The surface to be covered lies on a TsaA-like domain-containing protein from Bacteria. It combines a strand face that carries both charged and greasy side chains with neighbouring loops rich in glycine. The binder was a 93-residue minibinder that laid two helices across this surface. All structures and rankings here were computed from models of the interface; nothing was measured at the bench.

Target sequence: MTEIKLKSIGFAKNQEAKHVGGWAGVVTDLVIEKPYEDALLGLNDYSHLIVIYWMHEVNKCELRHVPQGKVGVVPEVGIFACRCTHRPNPIGVSTVKILEIQDNIITVQGLDVINNTPIVDIKPYTPQYDAISEAKVPDWVNKLDY

Starting binder sequence: GLFEDFERDERGRYIVENLSPERIEEIFEEMLEELEENGEESEIFQELQYEFGQIMSDVDRQPDAISEEDREYLESLRRRVLRVRRAVRRANQ

A model of the two together, with the target as the first chain:
Amino acid sequence: MTEIKLKSIGFAKNQEAKHVGGWAGVVTDLVIEKPYEDALLGLNDYSHLIVIYWMHEVNKCELRHVPQGKVGVVPEVGIFACRCTHRPNPIGVSTVKILEIQDNIITVQGLDVINNTPIVDIKPYTPQYDAISEAKVPDWVNKLDY
Amino acid sequence: GLFEDFERDERGRYIVENLSPERIEEIFEEMLEELEENGEESEIFQELQYEFGQIMSDVDRQPDAISEEDREYLESLRRRVLRVRRAVRRANQ
């Protein structure tokens, strides 16, 4: 197998909150490493950001499992057929709302990560690349908690 | 908490059309007061910020539930909180 080496471009800062409503209201700062601050030019014109992060505390991989533990409701599937964390490379991908950008700090809403999670990359969300209005999913996807 | 007065659906999300602008303004002013007096690390501020964020997420999911004017007003309140947060951070360097 080929090995790939990545460097983080920053990290997440938030107060890890355990709220009944889940993660949608969580406000997180993405602290971008100073050498990369210039790369944020133009990003303030976008409303949403795709964040690619490393779930650095995940330490196991399950090639098959039942998503969200919903046994009897959701079938067992392969890890690539779901977005769960116990995957070969614990990479997370989330699209989040940009609240502000100041210097090397991007403030976002809706990023469900633990404090100090390394950020691997960011991209602006654009409907031209990222939206597929006629996409189809298995019925069980609609039974998951979002 | 101030957000306890707002109706929620069976999934815990706020029912946007029932939101009172006056209640939202009261919560927003409490957020600003708490931020200025105790900073962003205040547990009270963080709870208020989280609940306000949940409201805004629910508003975003229901584009026809409120007018565009009311939506922009809510966003302007959020921008004001962020401006104060920046000022507090600068003062605490």
């Amino acid at each position: 197998m080929t090995e790939i080496k990545l460097k983080s471009i920053g990290f997440a800062k938030n107060q890890e909150a355990k709220h009944v409503g889940g993660w949608a209201g969580v406000v997180t700062d993405l602290v971008i490493e100073k050498p990369y601050e210039d790369a944020l030019l133009g990003l303030n014109d976008y409303s949403h950001l795709i964040v690619i992060y490393w779930m650095h505390e995940v330490n196991k991989c399950e090639l098959r499992h039942v998503p969200q533990g919903k046994v009897g409701v959701v079938p067992e599937v392969g890890i690539f057929a779901c977005r769960c964390t116990h995957r070969p490379n614990p990479i997370g991908v989330s699209t989040v709302k940009i609240l502000e950008i100041q210097d090397n700090i991007i403030t976002v809403q809706g990023l469900d990560v633990i404090n100090n999670t390394p950020i691997v990359d960011i991209k602006p969300y654009t409907p031209q690349y990222d939206a597929i209005s006629e996409a189809k999913v298995p019925d069980w996807v609609n039974k998951l908690d979002y | 908490g101030l957000f306890e007065d707002f109706e929620r659906d069976e999934r815990g999300r706020y029912i946007v059309e029932n939101l009172s602008p006056e209640r939202i303004e009261e919560i927003f002013e409490e957020m600003l007061e708490e931020l200025e007096e105790n900073g962003e690390e205040s547990e009270i501020f963080q709870e208020l910020q989280y609940e306000f964020g949940q409201i805004m997420s629910d508003v975003d999911r229901q584009p026809d539930a409120i007018s565009e004017e009311d939506r922009e007003y809510l966003e302007s309140l959020r921008r004001r909180v962020l401006r104060v947060r920046r000022a507090v951070r600068r003062a605490n360097q």

On the target, strand residues V27, D29, K97, L99, E100, Q102, T107 and Q109 formed one side of the site, and loop residues Q15, H19, G22, A24, G25 and V26 the other. The binder's helix 2 covered the loops: its Y50 sat against H19, G22, G25 and V26, and its Q54 against G25. Helix 3 covered the strands, with binder L82 on target L99 and E100. Around these contacts ran salt bridges, from binder D60 and E75 to target K97, from R85 and R89 to D29, and from R85 and R86 to E100. This design was the first parent.

## Mutant 1: S57A + D60E

S57A and D60E, both on helix 2, gave a mutant that ranked far lower than the parent, which was kept. In the parent, binder S57 rested on the target's A24, and D60 formed a salt bridge with the target's K97. The mutant had no reliable predicted placement, so its contacts could not be read. Glutamate keeps the negative charge but is longer than aspartate, which may have suited K97 less well. The two edits were not separated.

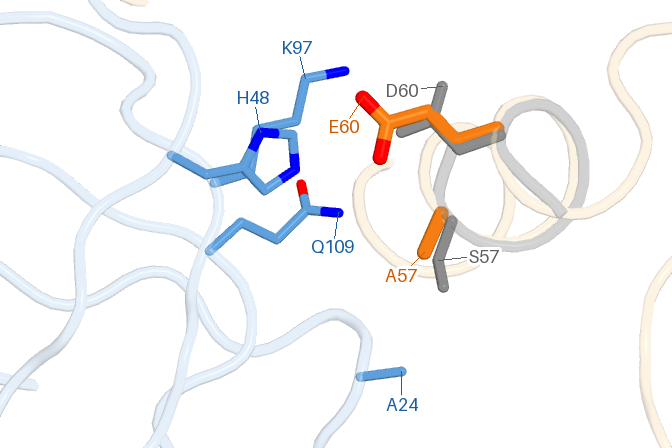
Close-up of S57A and D60E laid onto the parent's pose, with the old side chains gray, the new ones orange and target residues A24, H48, K97 and Q109 blue. Here and below, any dashes link polar atoms that lie close in one sampled model; the discussion ignores those that don't recur across predictions.

## Mutant 2: L82M

L82M, in helix 3, made a much poorer predicted binder, and the parent stayed. Binder L82 had sat against the target's L99 and E100. With methionine there, the model gave no dependable pose. Both side chains are nonpolar, so greasiness alone was not enough; the likelier difference is methionine's longer, more flexible shape.

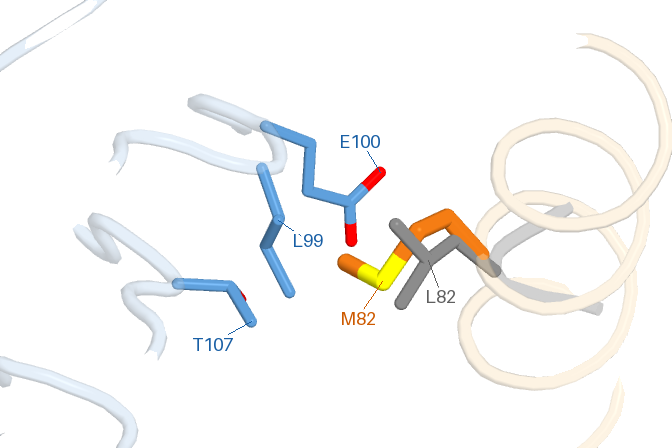
Close-up of L82M laid onto the parent's pose, with target residues L99, E100 and T107.

## Mutant 3: Q49V

Q49V, in helix 2, was far less likely to bind, by the model, and was dropped. The parent's Q49 lay against the target's V27. Valine might look like a natural partner for another valine, yet the predicted complex lost its definition. Valine is shorter than glutamine and may have covered V27 less well, though the contacts cannot confirm this.

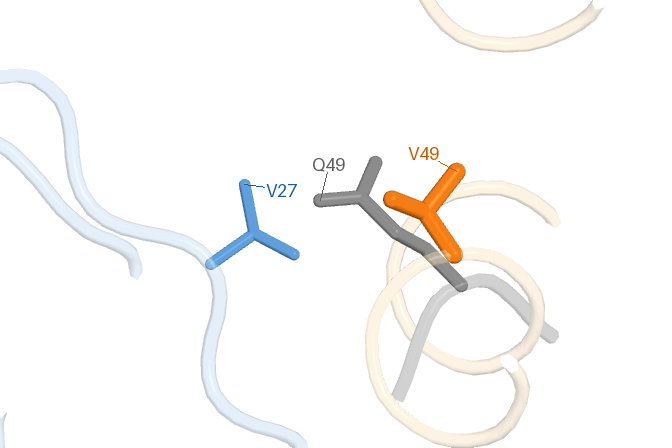
Close-up of Q49V laid onto the parent's pose, with target residue V27.

## Mutant 4: Q46L + Q54M

Q46L and Q54M, both in helix 2, together ranked higher than the parent, and the double mutant became the new parent. Binder residue 46 stayed against the target's Q15 after the change. At 54, glutamine had hydrogen-bonded through its side chain to the backbone of the target's A24 and G25 while touching G25; methionine gave up those bonds but lay against both residues. Elsewhere, binder R85 lost its salt bridge with the target's E100. The gain probably came from more nonpolar contact with the loop, but the edits were made together and neither can claim it alone.

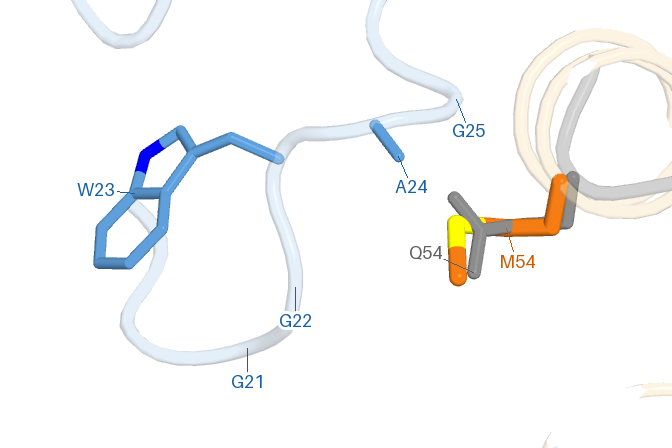
Close-up of Q54M, with target residues G21, G22, W23, A24 and G25.

## Mutant 5: L82N

L82N, in helix 3, ranked far below the parent, which was kept. The parent's leucine covered the target's L99 and E100; with asparagine, no trustworthy pose emerged. Asparagine is shorter and polar, so it was probably a poor partner for the nonpolar L99.

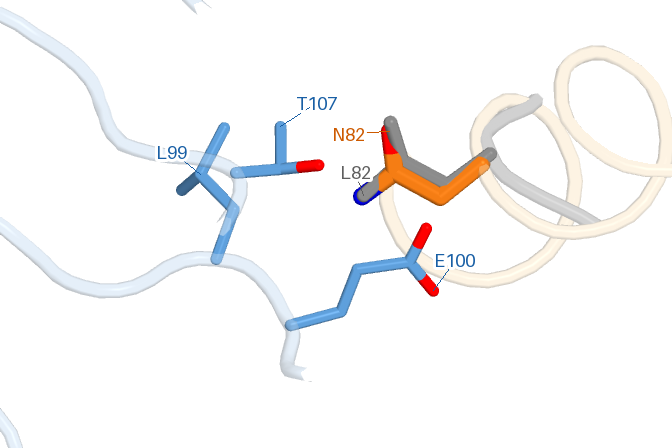
Close-up of L82N laid onto the parent's pose, with target residues L99, E100 and T107.

## Mutant 6: L46I + R89F

L46I, in helix 2, and R89F, in helix 3, combined into a poorer predicted binder, so neither was carried forward. Binder residue 46 still touched the target's Q15 as isoleucine. At 89, the parent's arginine had formed a salt bridge with the target's D29, whereas phenylalanine found no lasting partner. Binder R86 also lost its contact along the target's E100. The missing charge opposite D29 is a reasonable suspect, but the share due to L46I is unknown.

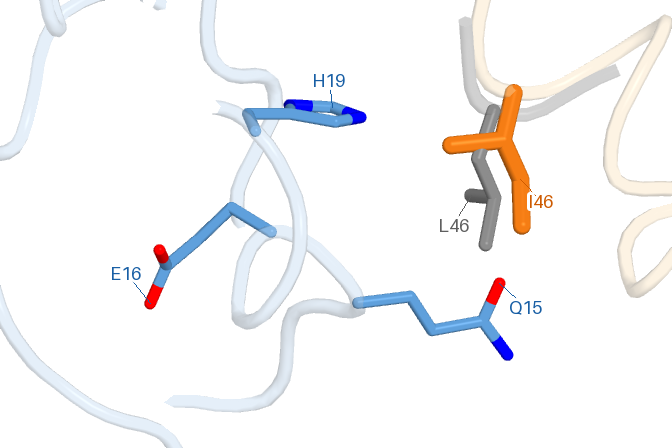
Close-up of L46I, with target residues Q15, E16 and H19.

## Mutant 7: R61K + E75Q

R61K, in helix 2, and E75Q, in helix 3, left the mutant far less likely to bind, by the model, and the parent stood. Binder R61 had only grazed the target's Y146, while binder E75 had paired with the target's K97 in a salt bridge. The modelled complex no longer held a confident arrangement. Lysine keeps the positive charge of arginine, but glutamine removes the negative charge facing K97, which may have mattered more. The pair was never split, so this remains a guess.

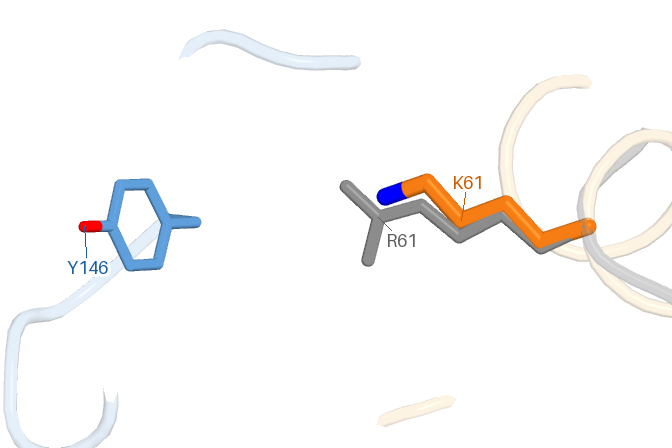
Close-up of R61K laid onto the parent's pose, with target residue Y146.

## Mutant 8: R78Q

R78Q, in helix 3, was a better predicted binder than the parent and replaced it. The old arginine lay over the target's L99 and hydrogen-bonded to the target's Q109, but its positive charge also sat close to that of the target's K97. Glutamine kept both the L99 contact and the Q109 hydrogen bond. Being neutral, it removed the repulsion with K97, which probably explains the gain.

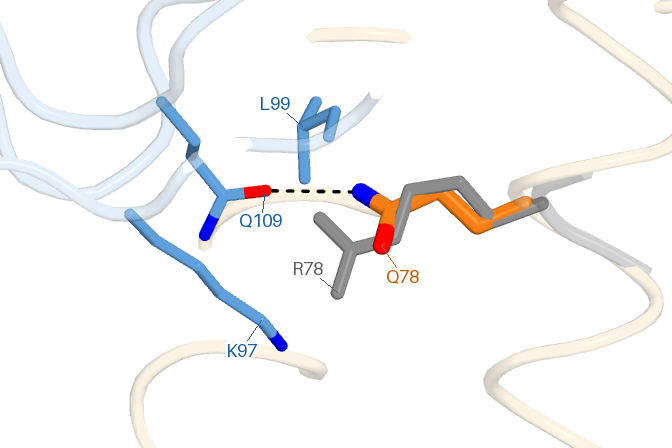
Close-up of R78Q, with target residues K97, L99 and Q109.

## Mutant 9: Q78L

Q78L, at the same helix 3 position, fell far below the new parent and was set aside. Binder Q78 had touched the target's L99 and hydrogen-bonded to the target's Q109. Leucine suits L99 but cannot make a side-chain hydrogen bond, and the prediction offered no firm pose. Losing the polar group was the likely cost.

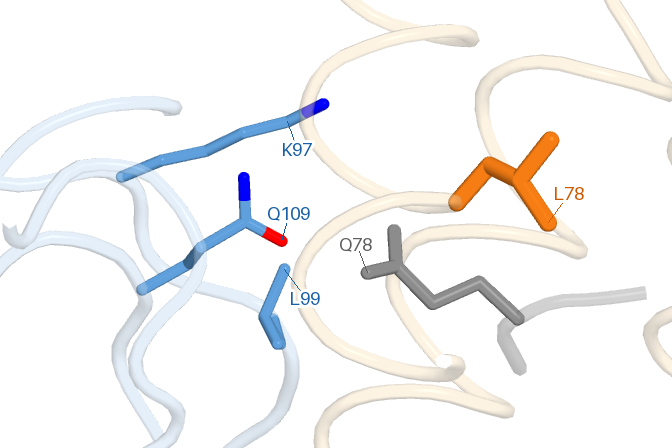
Close-up of Q78L laid onto the parent's pose, with target residues K97, L99 and Q109.

## Mutant 10: E47R

E47R, in helix 2, ranked higher than the parent and was carried forward. Binder E47 had made only slight contact with the target's K18, and the arginine that replaced it settled against nothing on the target. An arginine near a lysine would not be expected to help by charge, and the contacts do not explain the improvement.

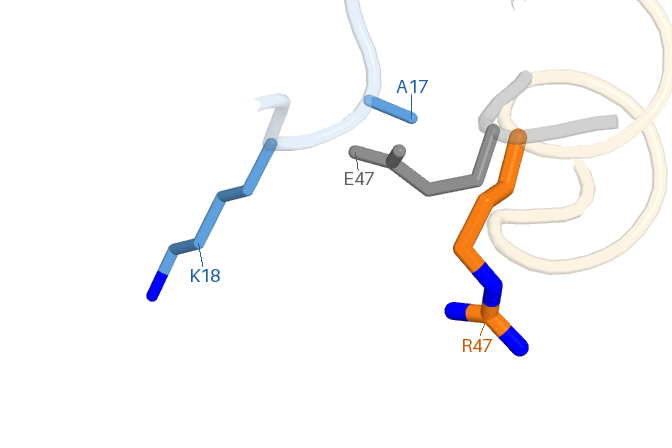
Close-up of E47R, with target residues A17 and K18.

## Mutant 11: Q78M

Q78M, in helix 3, was less likely to bind, by the model, than the parent, which still had glutamine there. Methionine stayed against the target's L99 but lost the hydrogen bond to the target's Q109. As with leucine at this position, a nonpolar side chain probably could not replace what the polar one supplied, although here the complex kept a readable pose and the drop was smaller.

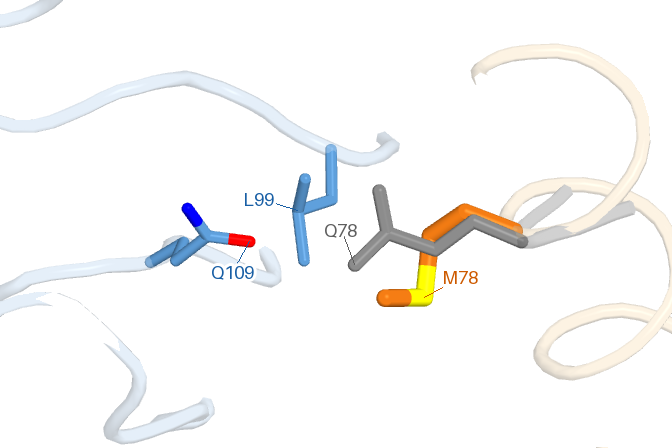
Close-up of Q78M, with target residues L99 and Q109.

## Mutant 12: Y50F

Y50F, in helix 2, made a poorer predicted binder, and the tyrosine was retained. In the parent, binder Y50 lay against the target's H19, G21, G22, G25 and V26, and its side chain hydrogen-bonded to the backbone of G22. Phenylalanine kept the ring and still met H19, G25 and V26, but lost the hydrogen bond and the contacts with G21 and G22. The missing hydroxyl is the likely reason.

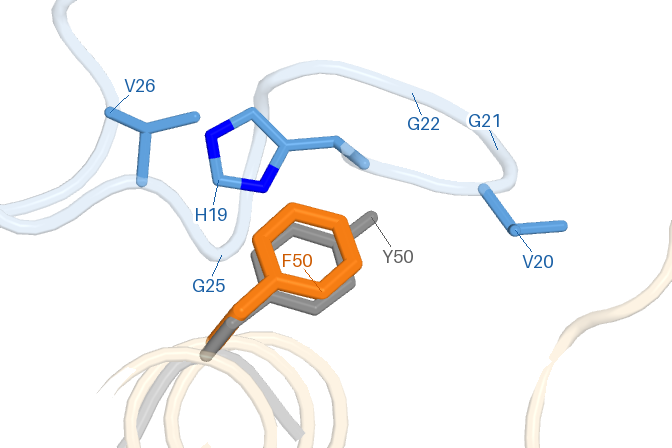
Close-up of Y50F, with target residues H19, V20, G21, G22, G25 and V26.

## Mutant 13: L82F

L82F, in helix 3, ranked lower than the parent, so leucine stayed. Phenylalanine met the same target residues as leucine had: L99, E100 and T107. The changes were around it. Binder E75 lost its salt bridge with the target's K97 and binder Q78 its contact with L99, while binder R85 gained a salt bridge with E100. The bulkier ring may have disturbed its neighbours.

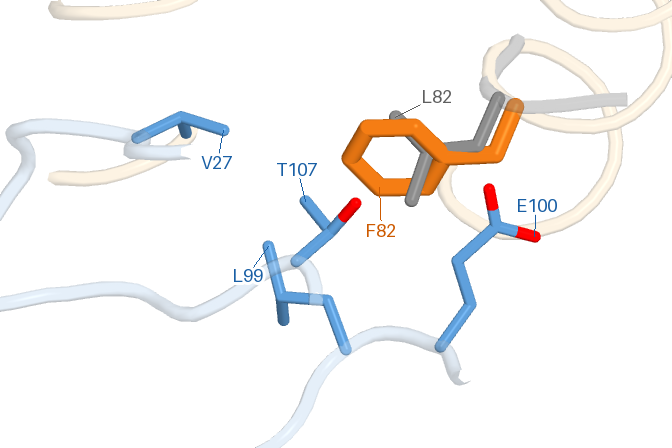
Close-up of L82F, with target residues V27, L99, E100 and T107.

## Mutant 14: G53R

G53R, in helix 2, was a far poorer predicted binder, and the parent was kept. Binder G53 had no side chain to offer; its backbone hydrogen-bonded to the target's Q109. With arginine, the model lost any assured placement. A long, charged side chain probably had no room at this close approach.

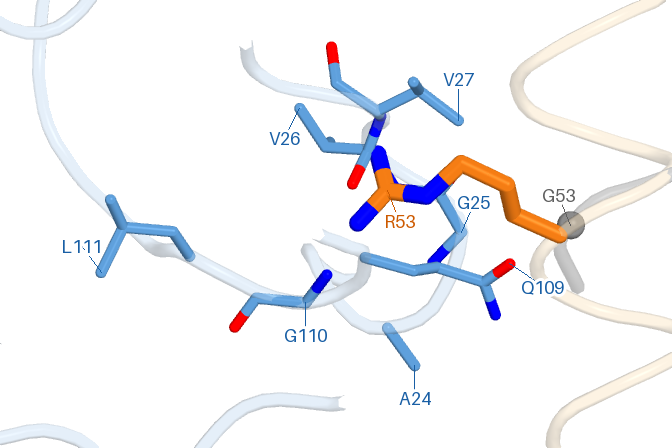
Close-up of G53R laid onto the parent's pose, with target residues A24, G25, V26, V27, Q109, G110 and L111.

## Mutant 15: Q78H + L82F

Q78H and L82F, both in helix 3, together ranked far lower than the parent, and both were dropped. Histidine at 78 still touched the target's L99 but lost the hydrogen bond to the target's Q109. Phenylalanine at 82 kept L99, E100 and T107 and added the target's V27. L82F alone had cost less, so the pairing was worse than that single edit; Q78H was not tried alone. The lost hydrogen bond may have contributed.

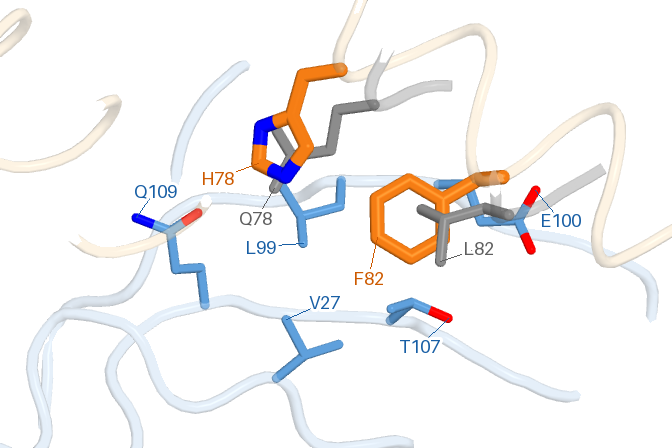
Close-up of Q78H and L82F, with target residues V27, L99, E100, T107 and Q109.

## Mutant 16: E40K

E40K, in the loop before helix 2, was much less likely to bind, by the model, and the parent remained. Binder E40 had only brushed the target's Q15, and lysine held no steady contact. Farther off, binder Y50 lost its touch on the target's G21, and binder R85 its hydrogen bond to T107. These losses seem too small to account for so large a drop, which stays unexplained.

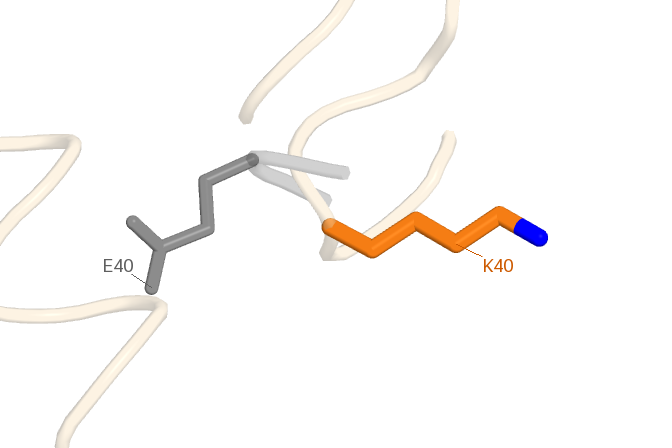
Close-up of E40K, with the old binder laid onto the new pose and no target residue near enough to be drawn.

## The final parent

The best design overall was the parent left standing by mutant 10. It carried Q46L, Q54M, R78Q and E47R, and ranked far higher than the starting design, with a confident predicted interface.

Final binder sequence: GLFEDFERDERGRYIVENLSPERIEEIFEEMLEELEENGEESEIFLRLQYEFGMIMSDVDRQPDAISEEDREYLESLQRRVLRVRRAVRRANQ

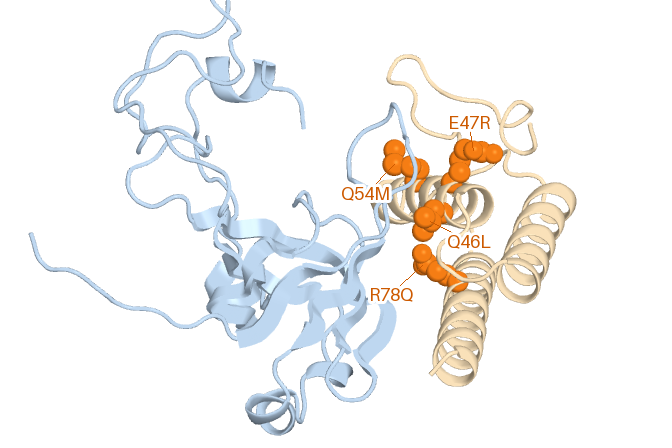
The whole final complex, with the target pale blue, the binder pale orange and the side chains that differ from the start as orange spheres.

## What this target wants from a binder

Against the glycine-rich loops, the predictions favor a tyrosine at binder position 50, where both the ring and the hydroxyl found partners. They also favor nonpolar side chains at 46 and 54, facing the target's Q15 and its A24 and G25, though that pair was tested only together. Glycine belongs at 53, where the helix comes close to Q109 and arginine was heavily penalized. Glutamine at 49, over V27, was favored over valine.

On the strands, leucine at 82 was favored over methionine, asparagine and phenylalanine, so this spot beside L99 appears to want a nonpolar side chain of a particular size and shape. Position 78 wants a neutral, polar side chain that can reach Q109 while lying on L99. Glutamine did both; arginine brought an unwelcome charge near K97, and leucine and methionine could not make the bond.

Charge should complement the target: acids at 60 and 75 facing K97, and arginines at 85, 86 and 89 facing D29 and E100. The support is less direct here, because changes at 60, 75 and 89 came only in pairs and 85 and 86 were never changed. At the rim, E47R helped and E40K hurt without clear contacts to explain either, so the edge is best tested one edit at a time.